# Designing a nanobody against a streptococcal DHHA1 domain

The target is a DHHA1 domain-containing protein from Streptococcus, possibly just one domain of it, and the binder is a 126-residue nanobody.

Target sequence: AMSGIDATFVVSKNTQGYVSISARSRSKINVQRIMENMGGGGHFNLSAAQIKDLTVAEVTRKLNQEIIDEVIKKEEVIVE

Starting nanobody: QVQLVESGGGLVQPGGSLRLSCAASGSIFRILLSGWYRQAPGKQRELVAHITSRGRTNYADSVKGRFTISRDNAKNTVYLQMNSLKPEDTAVYYCNELHLVDEGDEVHIYRVYLSWGQGTQVTVSS

Predicted structure:
Amino acid sequence: AMSGIDATFVVSKNTQGYVSISARSRSKINVQRIMENMGGGGHFNLSAAQIKDLTVAEVTRKLNQEIIDEVIKKEEVIVE
Amino acid sequence: QVQLVESGGGLVQPGGSLRLSCAASGSIFRILLSGWYRQAPGKQRELVAHITSRGRTNYADSVKGRFTISRDNAKNTVYLQMNSLKPEDTAVYYCNELHLVDEGDEVHIYRVYLSWGQGTQVTVSS
């Protein structure tokens, strides 16, 4: 079932050796901003990036940090 | 599925201390972020503290120096040590956790879940 999934990121290496990310959100997590920070873009709930000069492991570490940062931003309730 | 259960709340006098626990049960996934939030009556939920998988912490200004977030990986439990409690700390305290699962085989298919507990009441009153 899809219940409980907030976002999905598919990470693979393409034939040119670049790392590709495709991202889909259930509208709670802004995958557009995450992918923009990875060097790509798209729409709020469907975005992508291609990264050269990094390994899949390096891309995954960067992606994890970007996801963390986005969740912190989203869940930070600043009442001013 | 991961379930989060808060405990440790209660009634305490101003200046007192409490330690909240957030225990994770179910399938244990990679934890990216754990957090404590609170909601007082008539107010919006606000961040209290968070801790990343690498141990980096952050605190709301109103609790810095008084509250400490920590994690016990062996018990899959995140704690909030609350010292020097004030009446304005009165609220329902919620924990959340951001989990990541790699469900792929030849390619990585990372699925991300944000889970919330049901809350524990903290009341600071004479």

The nanobody's CDR3 loop initially lies along a target strand, with His108, Tyr110 and Val112 making backbone hydrogen bonds to the target's Val11, Phe9 and Ala7. Its Leu32, Leu33 and Leu98 cover a helical surface that includes target Ile68, Val71 and Ile72, while its Arg45 and Arg56 form salt bridges with target Glu75 and Asp69.

All structures and binding effects here are computed, not measured in a laboratory. Each candidate is made from the current lead and compared with it. Mutations are always in the nanobody, and numbering is sequential along each chain rather than by an antibody scheme.

## L33V + L100D + Y113R

Leu33 rests on target Ile72, while Leu100 grazes target Asn64 and Tyr113 grazes Ile5 and Asp6. What does L33V + L100D + Y113R do?

Result: The candidate is predicted to bind much worse. Val33 touches target Ile68 instead, Arg113 meets Gly4, and Asp100 finds no steady partner. New charges beside nonpolar surfaces may be costly, but no single mutation can be blamed.

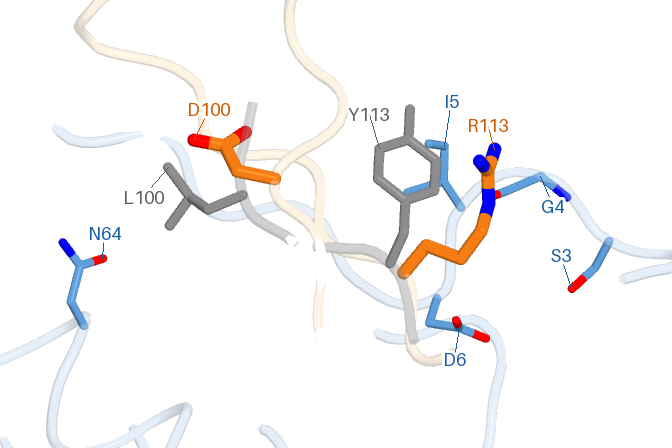
Y113R and L100D near target Gly4, Ile5 and Asn64, with old side chains gray, new ones orange and target residues blue. These views use one predicted model apiece and draw its polar contacts as dashes; the description keeps to bonds found in a majority of the models.

## L98V + H108L + V112L

In CDR3, Leu98 contacts target Ile68 and Val71, His108 pairs with Val11's backbone, and Val112 pairs with Ala7 while touching Phe9 and Ile67. How does L98V + H108L + V112L fare?

Result: Predicted binding is greatly reduced. Both backbone pairings survive, but Val98 trades target Ile68 for Ile5, Leu112 reaches Ile29, and Tyr110 loses its hydrogen bond to target Thr60. Resizing these side chains may spoil the fit between strand and helix.

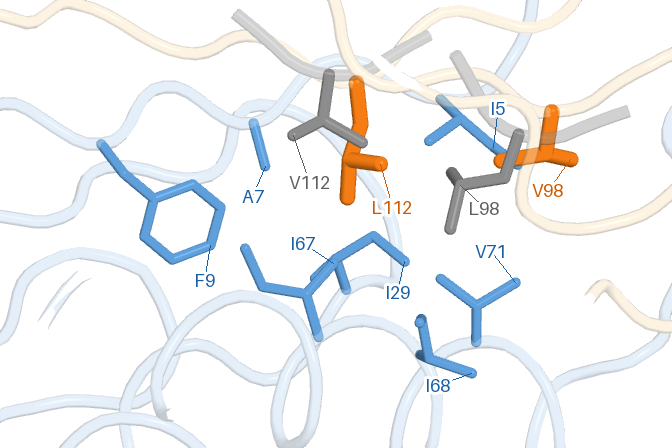
V112L and L98V among target Ile5, Ala7, Ile29, Ile67 and Val71.

## T52N + V107G + L114N

Thr52 in CDR2 lightly touches target Ile68. In CDR3, Val107 lies against target Ser12, and Leu114 skims Val71 and Glu75. What follows from T52N + V107G + L114N?

Result: This candidate is expected to be a stronger binder and becomes the current lead. The pose shifts, Asn52 meets target Ile72, and Gly107 only brushes Val11. Asn114 hydrogen-bonds to target Asp6 and, backbone to backbone, to Gly4. Extended strand pairing is a plausible benefit, though the three mutations share the credit.

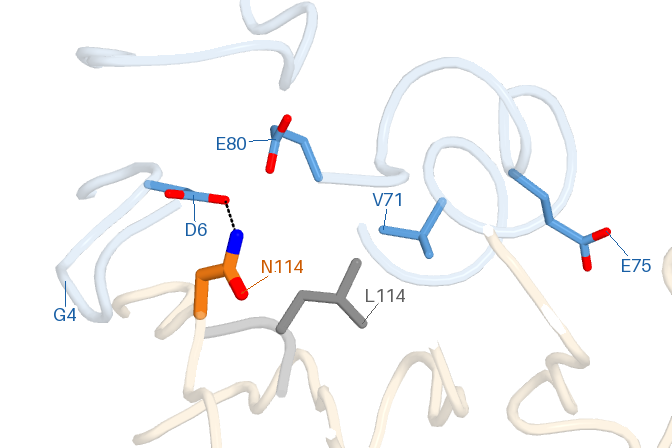
L114N with target Gly4, Asp6, Val71 and Glu75.

## S53A + N58V + L100T

In CDR2, Ser53 grazes target Ile68 and Ile72, and Asn58 hydrogen-bonds to Glu75. CDR3's Leu100 rests on target Asn64 and Ile67. Does S53A + N58V + L100T make a difference?

Result: Predicted binding is about the same, and the lead stays. Ala53 and Thr100 touch the helix only faintly, while Val58 contacts target Val79. Gains and losses may cancel.

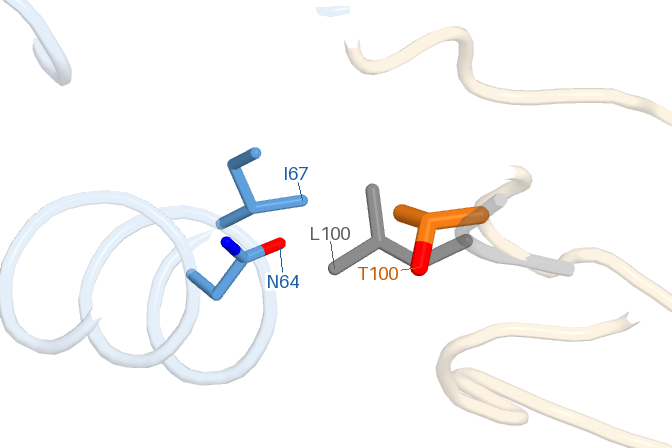
L100T beside target Asn64 and Ile67.

## R30I

CDR1's Arg30 leans on target Ile68. What happens with R30I?

Result: The mutation is predicted to improve binding and is carried forward. Ile30 keeps that contact, and neighboring Phe29 now touches target Asn64. A compact hydrophobic side chain probably suits Ile68 better than a flexible, charged one.

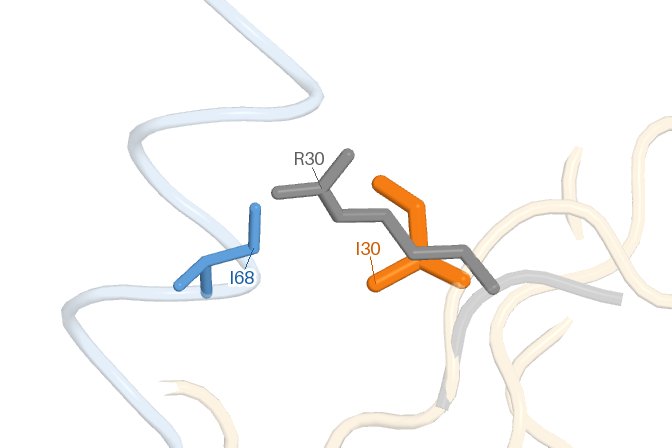
R30I next to target Ile68.

## R54W

Arg54 in CDR2 forms a salt bridge with target Asp69 and lies against Ile72. How does R54W compare?

Result: The candidate is predicted to bind worse. The pose shifts, with Trp54 against target Asn64, Gln65 and Ile68, while Ile30 loses Ile68 and Leu32 loses Val71. The salt bridge, which tryptophan cannot make, may help position the nanobody on the helix.

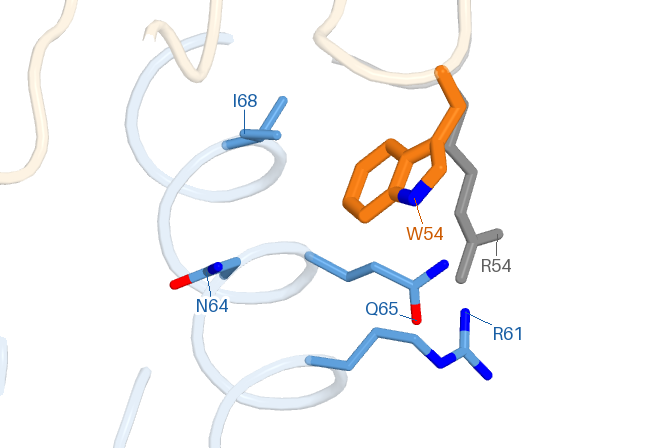
R54W, with the old binder laid onto the new pose, near target Asn64, Gln65 and Ile68.

## H108L

His108 pairs with the backbone of target Val11 and touches Val56. What does H108L do alone?

Result: Predicted binding is essentially unchanged, so histidine stays. Leu108 keeps both interactions and also packs against Val11. The backbone bond probably matters more here than the side chain.

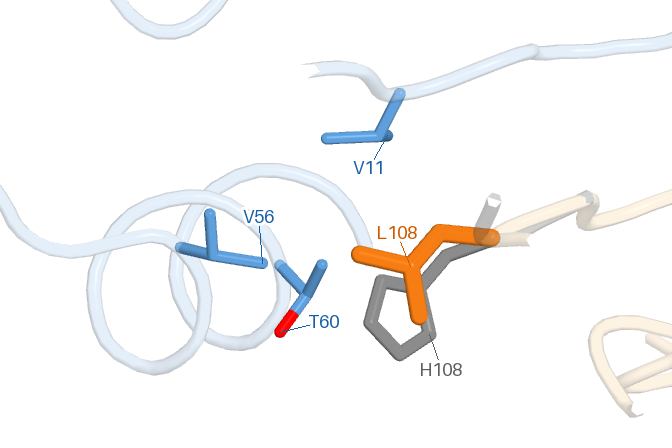
H108L with target Val11, Val56 and Thr60.

## L100S

Leu100 contacts target Asn64 and Ile67. What is the effect of the small, polar substitution L100S?

Result: The candidate is expected to bind about as well as the lead and is not adopted. Ser100 merely grazes Asn64, suggesting that leucine's packing here contributes little.

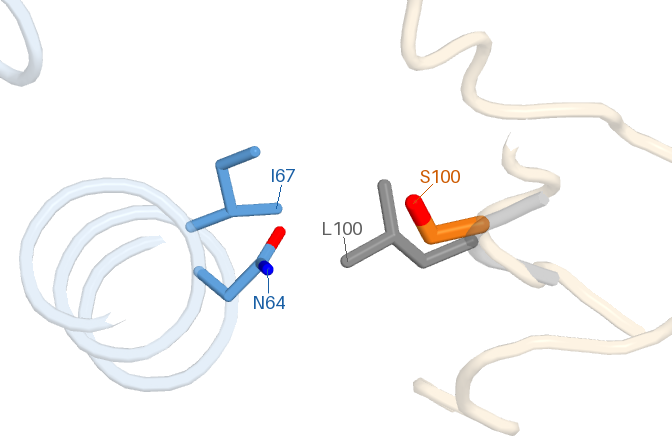
L100S near target Asn64 and Ile67.

## I109V

CDR3's Ile109 sits against Val10 on the target strand. Does shortening it with I109V matter?

Result: No real change in binding is predicted, and isoleucine remains. Val109 still reaches Val10. Both side chains are beta-branched and suit strands, which may explain the tolerance.

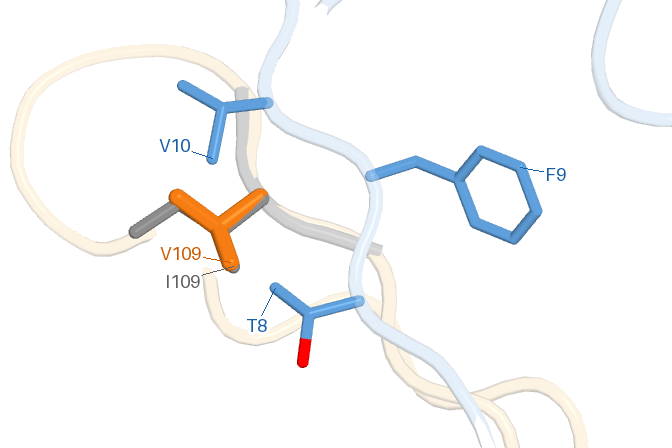
I109V alongside target Thr8, Phe9 and Val10.

## V112R

Val112 packs against target Asp6 and Ala7 and hydrogen-bonds to their backbones. What does the long, charged side chain of V112R bring?

Result: It is predicted to impair binding severely. Arg112 keeps the backbone bonds, reaches target Ile29 and forms salt bridges with Asp6 and Glu76, but Asn114 loses its hydrogen bond to Asp6. Fitting so large a residue into a mostly nonpolar site probably costs more than the salt bridges return.

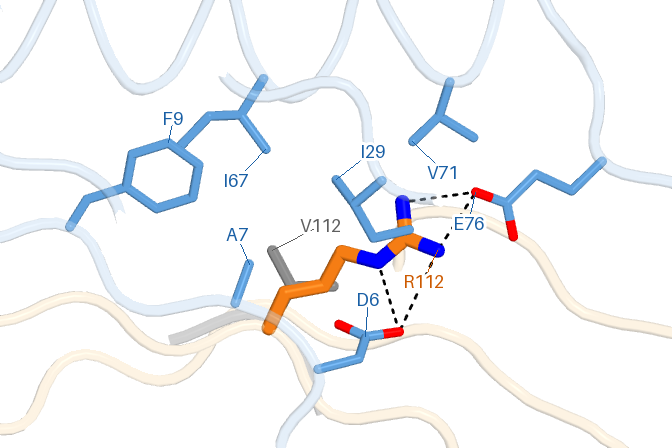
V112R amid target Asp6, Ala7, Ile29 and Glu76.

## L32Q + H108Y + R111I

CDR1's Leu32 covers target Ile67, Ile68 and Val71. His108 engages target Val11 and Val56, while Arg111 touches Ile5 and Thr8 and hydrogen-bonds to the latter. How does L32Q + H108Y + R111I perform?

Result: This is expected to be a much weaker binder. The pose shifts. Gln32 retains only Ile68 and Ile111 only Ile5, while Tyr108 preserves histidine's contacts. Lost hydrophobic cover and the missing Thr8 bond are both possible causes.

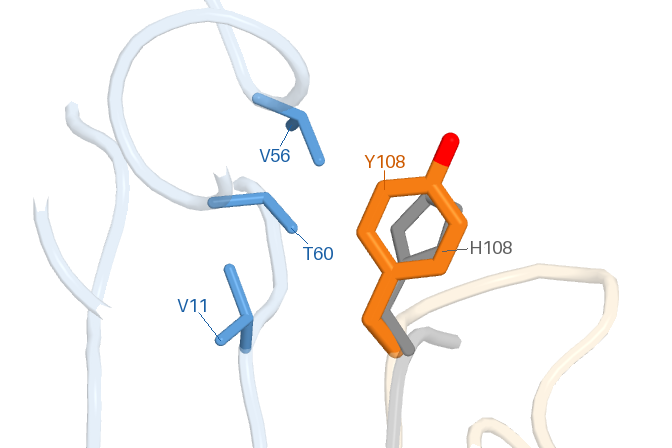
H108Y beside target Val11, Val56 and Thr60.

## L32Y + I109V + R111H

Leu32 sits on the helix's Ile67, Ile68 and Val71, Ile109 on target Val10, and Arg111 on Ile5 and Thr8. What comes of L32Y + I109V + R111H?

Result: Predicted binding falls sharply. Each new residue keeps its predecessor's partners, so contacts explain little, although Ile30 slips off target Ile68. Since I109V alone is neutral, suspicion falls on the bulkier Tyr32, on His111, or on both.

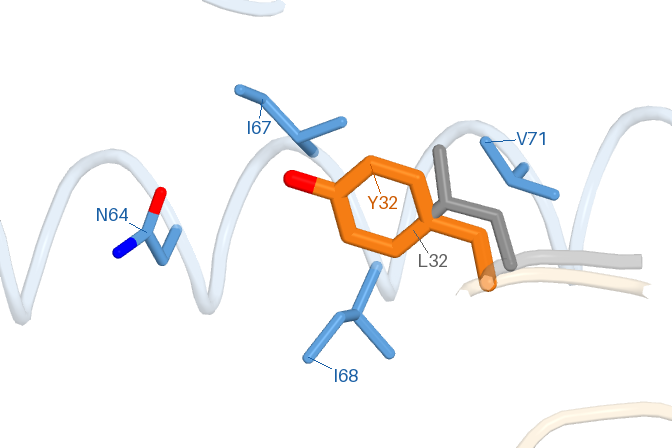
L32Y against target Ile67, Ile68 and Val71.

## Y113F

CDR3's Tyr113 lies on target Ile5. What happens when Y113F removes its hydroxyl?

Result: Predicted binding holds steady, and the lead is kept. Phe113 touches target Ser3 and Gly4 as well as Ile5. The hydroxyl appears dispensable.

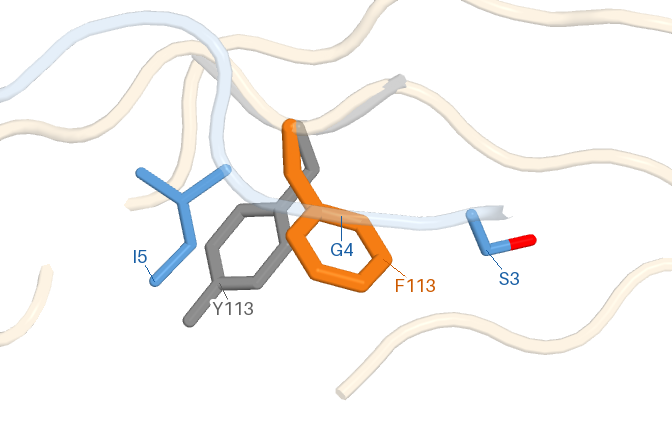
Y113F with target Ser3, Gly4 and Ile5.

## V112L

Val112 both pairs with and packs against target Asp6 and Ala7. How does V112L fare by itself?

Result: The candidate is predicted to bind worse. Leu112 keeps the backbone bonds and reaches target Ile29 and Ile67, but no longer packs against Asp6. Together with V112R, this suggests that valine's small, beta-branched shape fits better than longer side chains.

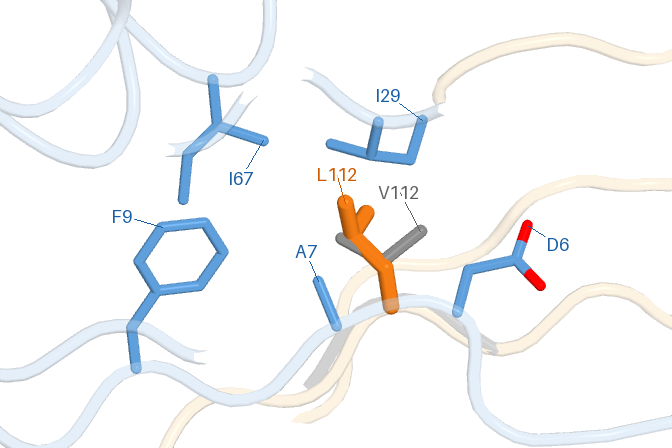
V112L among target Asp6, Ala7, Ile29 and Ile67.

## G107S

Gly107 makes only glancing contact with target Val11. Does adding a side chain with G107S change anything?

Result: Binding is predicted to stay much the same, so glycine is retained. Ser107 only brushes target Val10 and Val11, as might be expected at the edge of the interface.

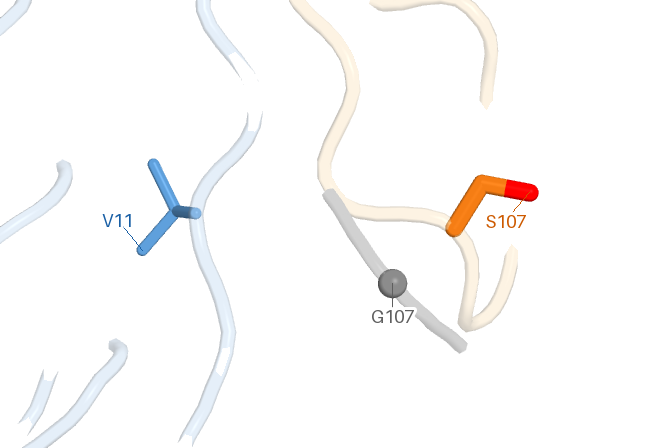
G107S near target Val11.

## H108M

His108 bonds to target Val11's backbone and rests on Val56. What about the flexible side chain of H108M?

Result: The candidate and the lead are expected to bind similarly, and the lead stands. Like leucine, Met108 keeps these contacts and adds packing on Val11, again suggesting a tolerant position.

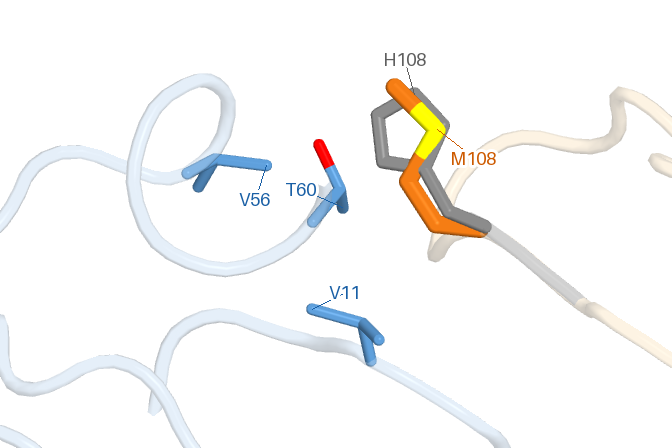
H108M with target Val11, Val56 and Thr60.

## L32G

Leu32 spans target Ile67, Ile68 and Val71. What happens when L32G removes its side chain?

Result: Predicted binding is drastically reduced. Gly32 only skims target Val71 and Glu75. The hydrophobic patch probably needs a close-fitting aliphatic cover, a reading consistent with the glutamine and tyrosine candidates.

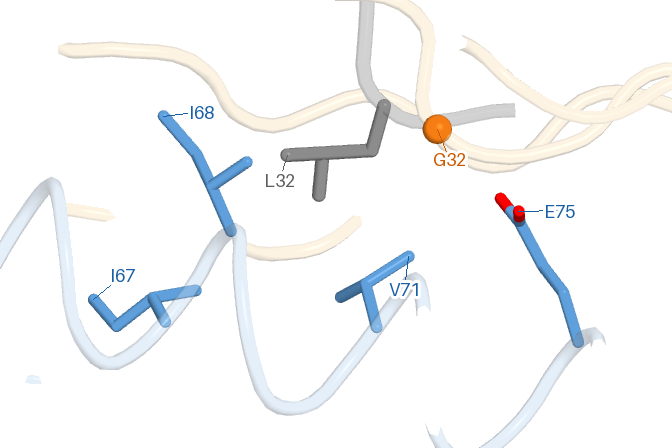
L32G facing target Ile67, Ile68, Val71 and Glu75.

## E106D

Glu106 in CDR3 has no steady contact with the target. What does the shorter acid of E106D do?

Result: The candidate is predicted to bind better and becomes the current lead. Asp106 also lacks a steady partner, though Asn52 now packs against target Glu75 and Leu98 against Ile78. An indirect effect on loop shape is possible, but the contacts do not establish a cause.

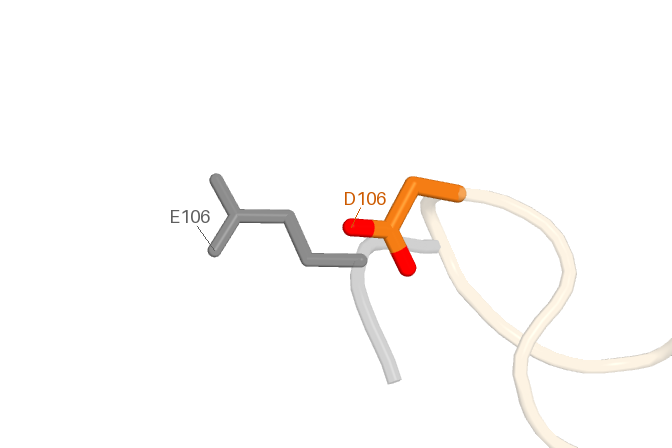
E106D, with no target residue close enough to be drawn.

## The final design

The best design carries R30I + T52N + E106D + V107G + L114N. It is predicted to bind much better than the starting nanobody, and its interface is modelled with confidence.

Final nanobody: QVQLVESGGGLVQPGGSLRLSCAASGSIFIILLSGWYRQAPGKQRELVAHINSRGRTNYADSVKGRFTISRDNAKNTVYLQMNSLKPEDTAVYYCNELHLVDEGDDGHIYRVYNSWGQGTQVTVSS

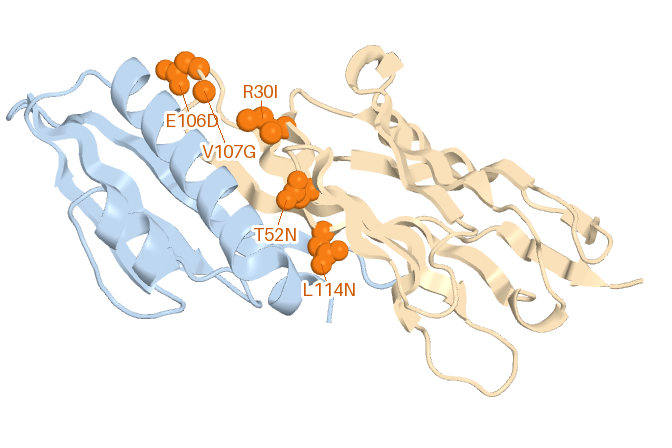
The whole final complex, with the target pale blue, the binder pale orange and side chains that differ from the start as orange spheres.

## What this target wants from a binder

The predictions favor a CDR3 that pairs with the target strand from Gly4 to Val11, through the backbones of nanobody residues 108, 110, 112 and 114. Valine is the best residue tried at 112. Asn114, which arrives with other mutations, also hydrogen-bonds to target Asp6. Arg111, against target Ile5 and Thr8, seems worth keeping, though it is never changed alone.

On the helix, the predictions favor aliphatic side chains over target Ile68 and Val71, notably the nanobody's Leu32 and Ile30. Polar partners flank them, with Arg54 meeting target Asp69, and Asn52 and Arg56 meeting Glu75. Away from direct contact, aspartate is favored over glutamate at 106.

Nanobody positions 100, 107, 108, 109 and 113 tolerate the single substitutions tried, without predicted gain. The changes to avoid are enlarging Val112, stripping away Leu32's side chain and replacing Arg54 with tryptophan. Extra contacts, even salt bridges, do not by themselves improve predicted binding.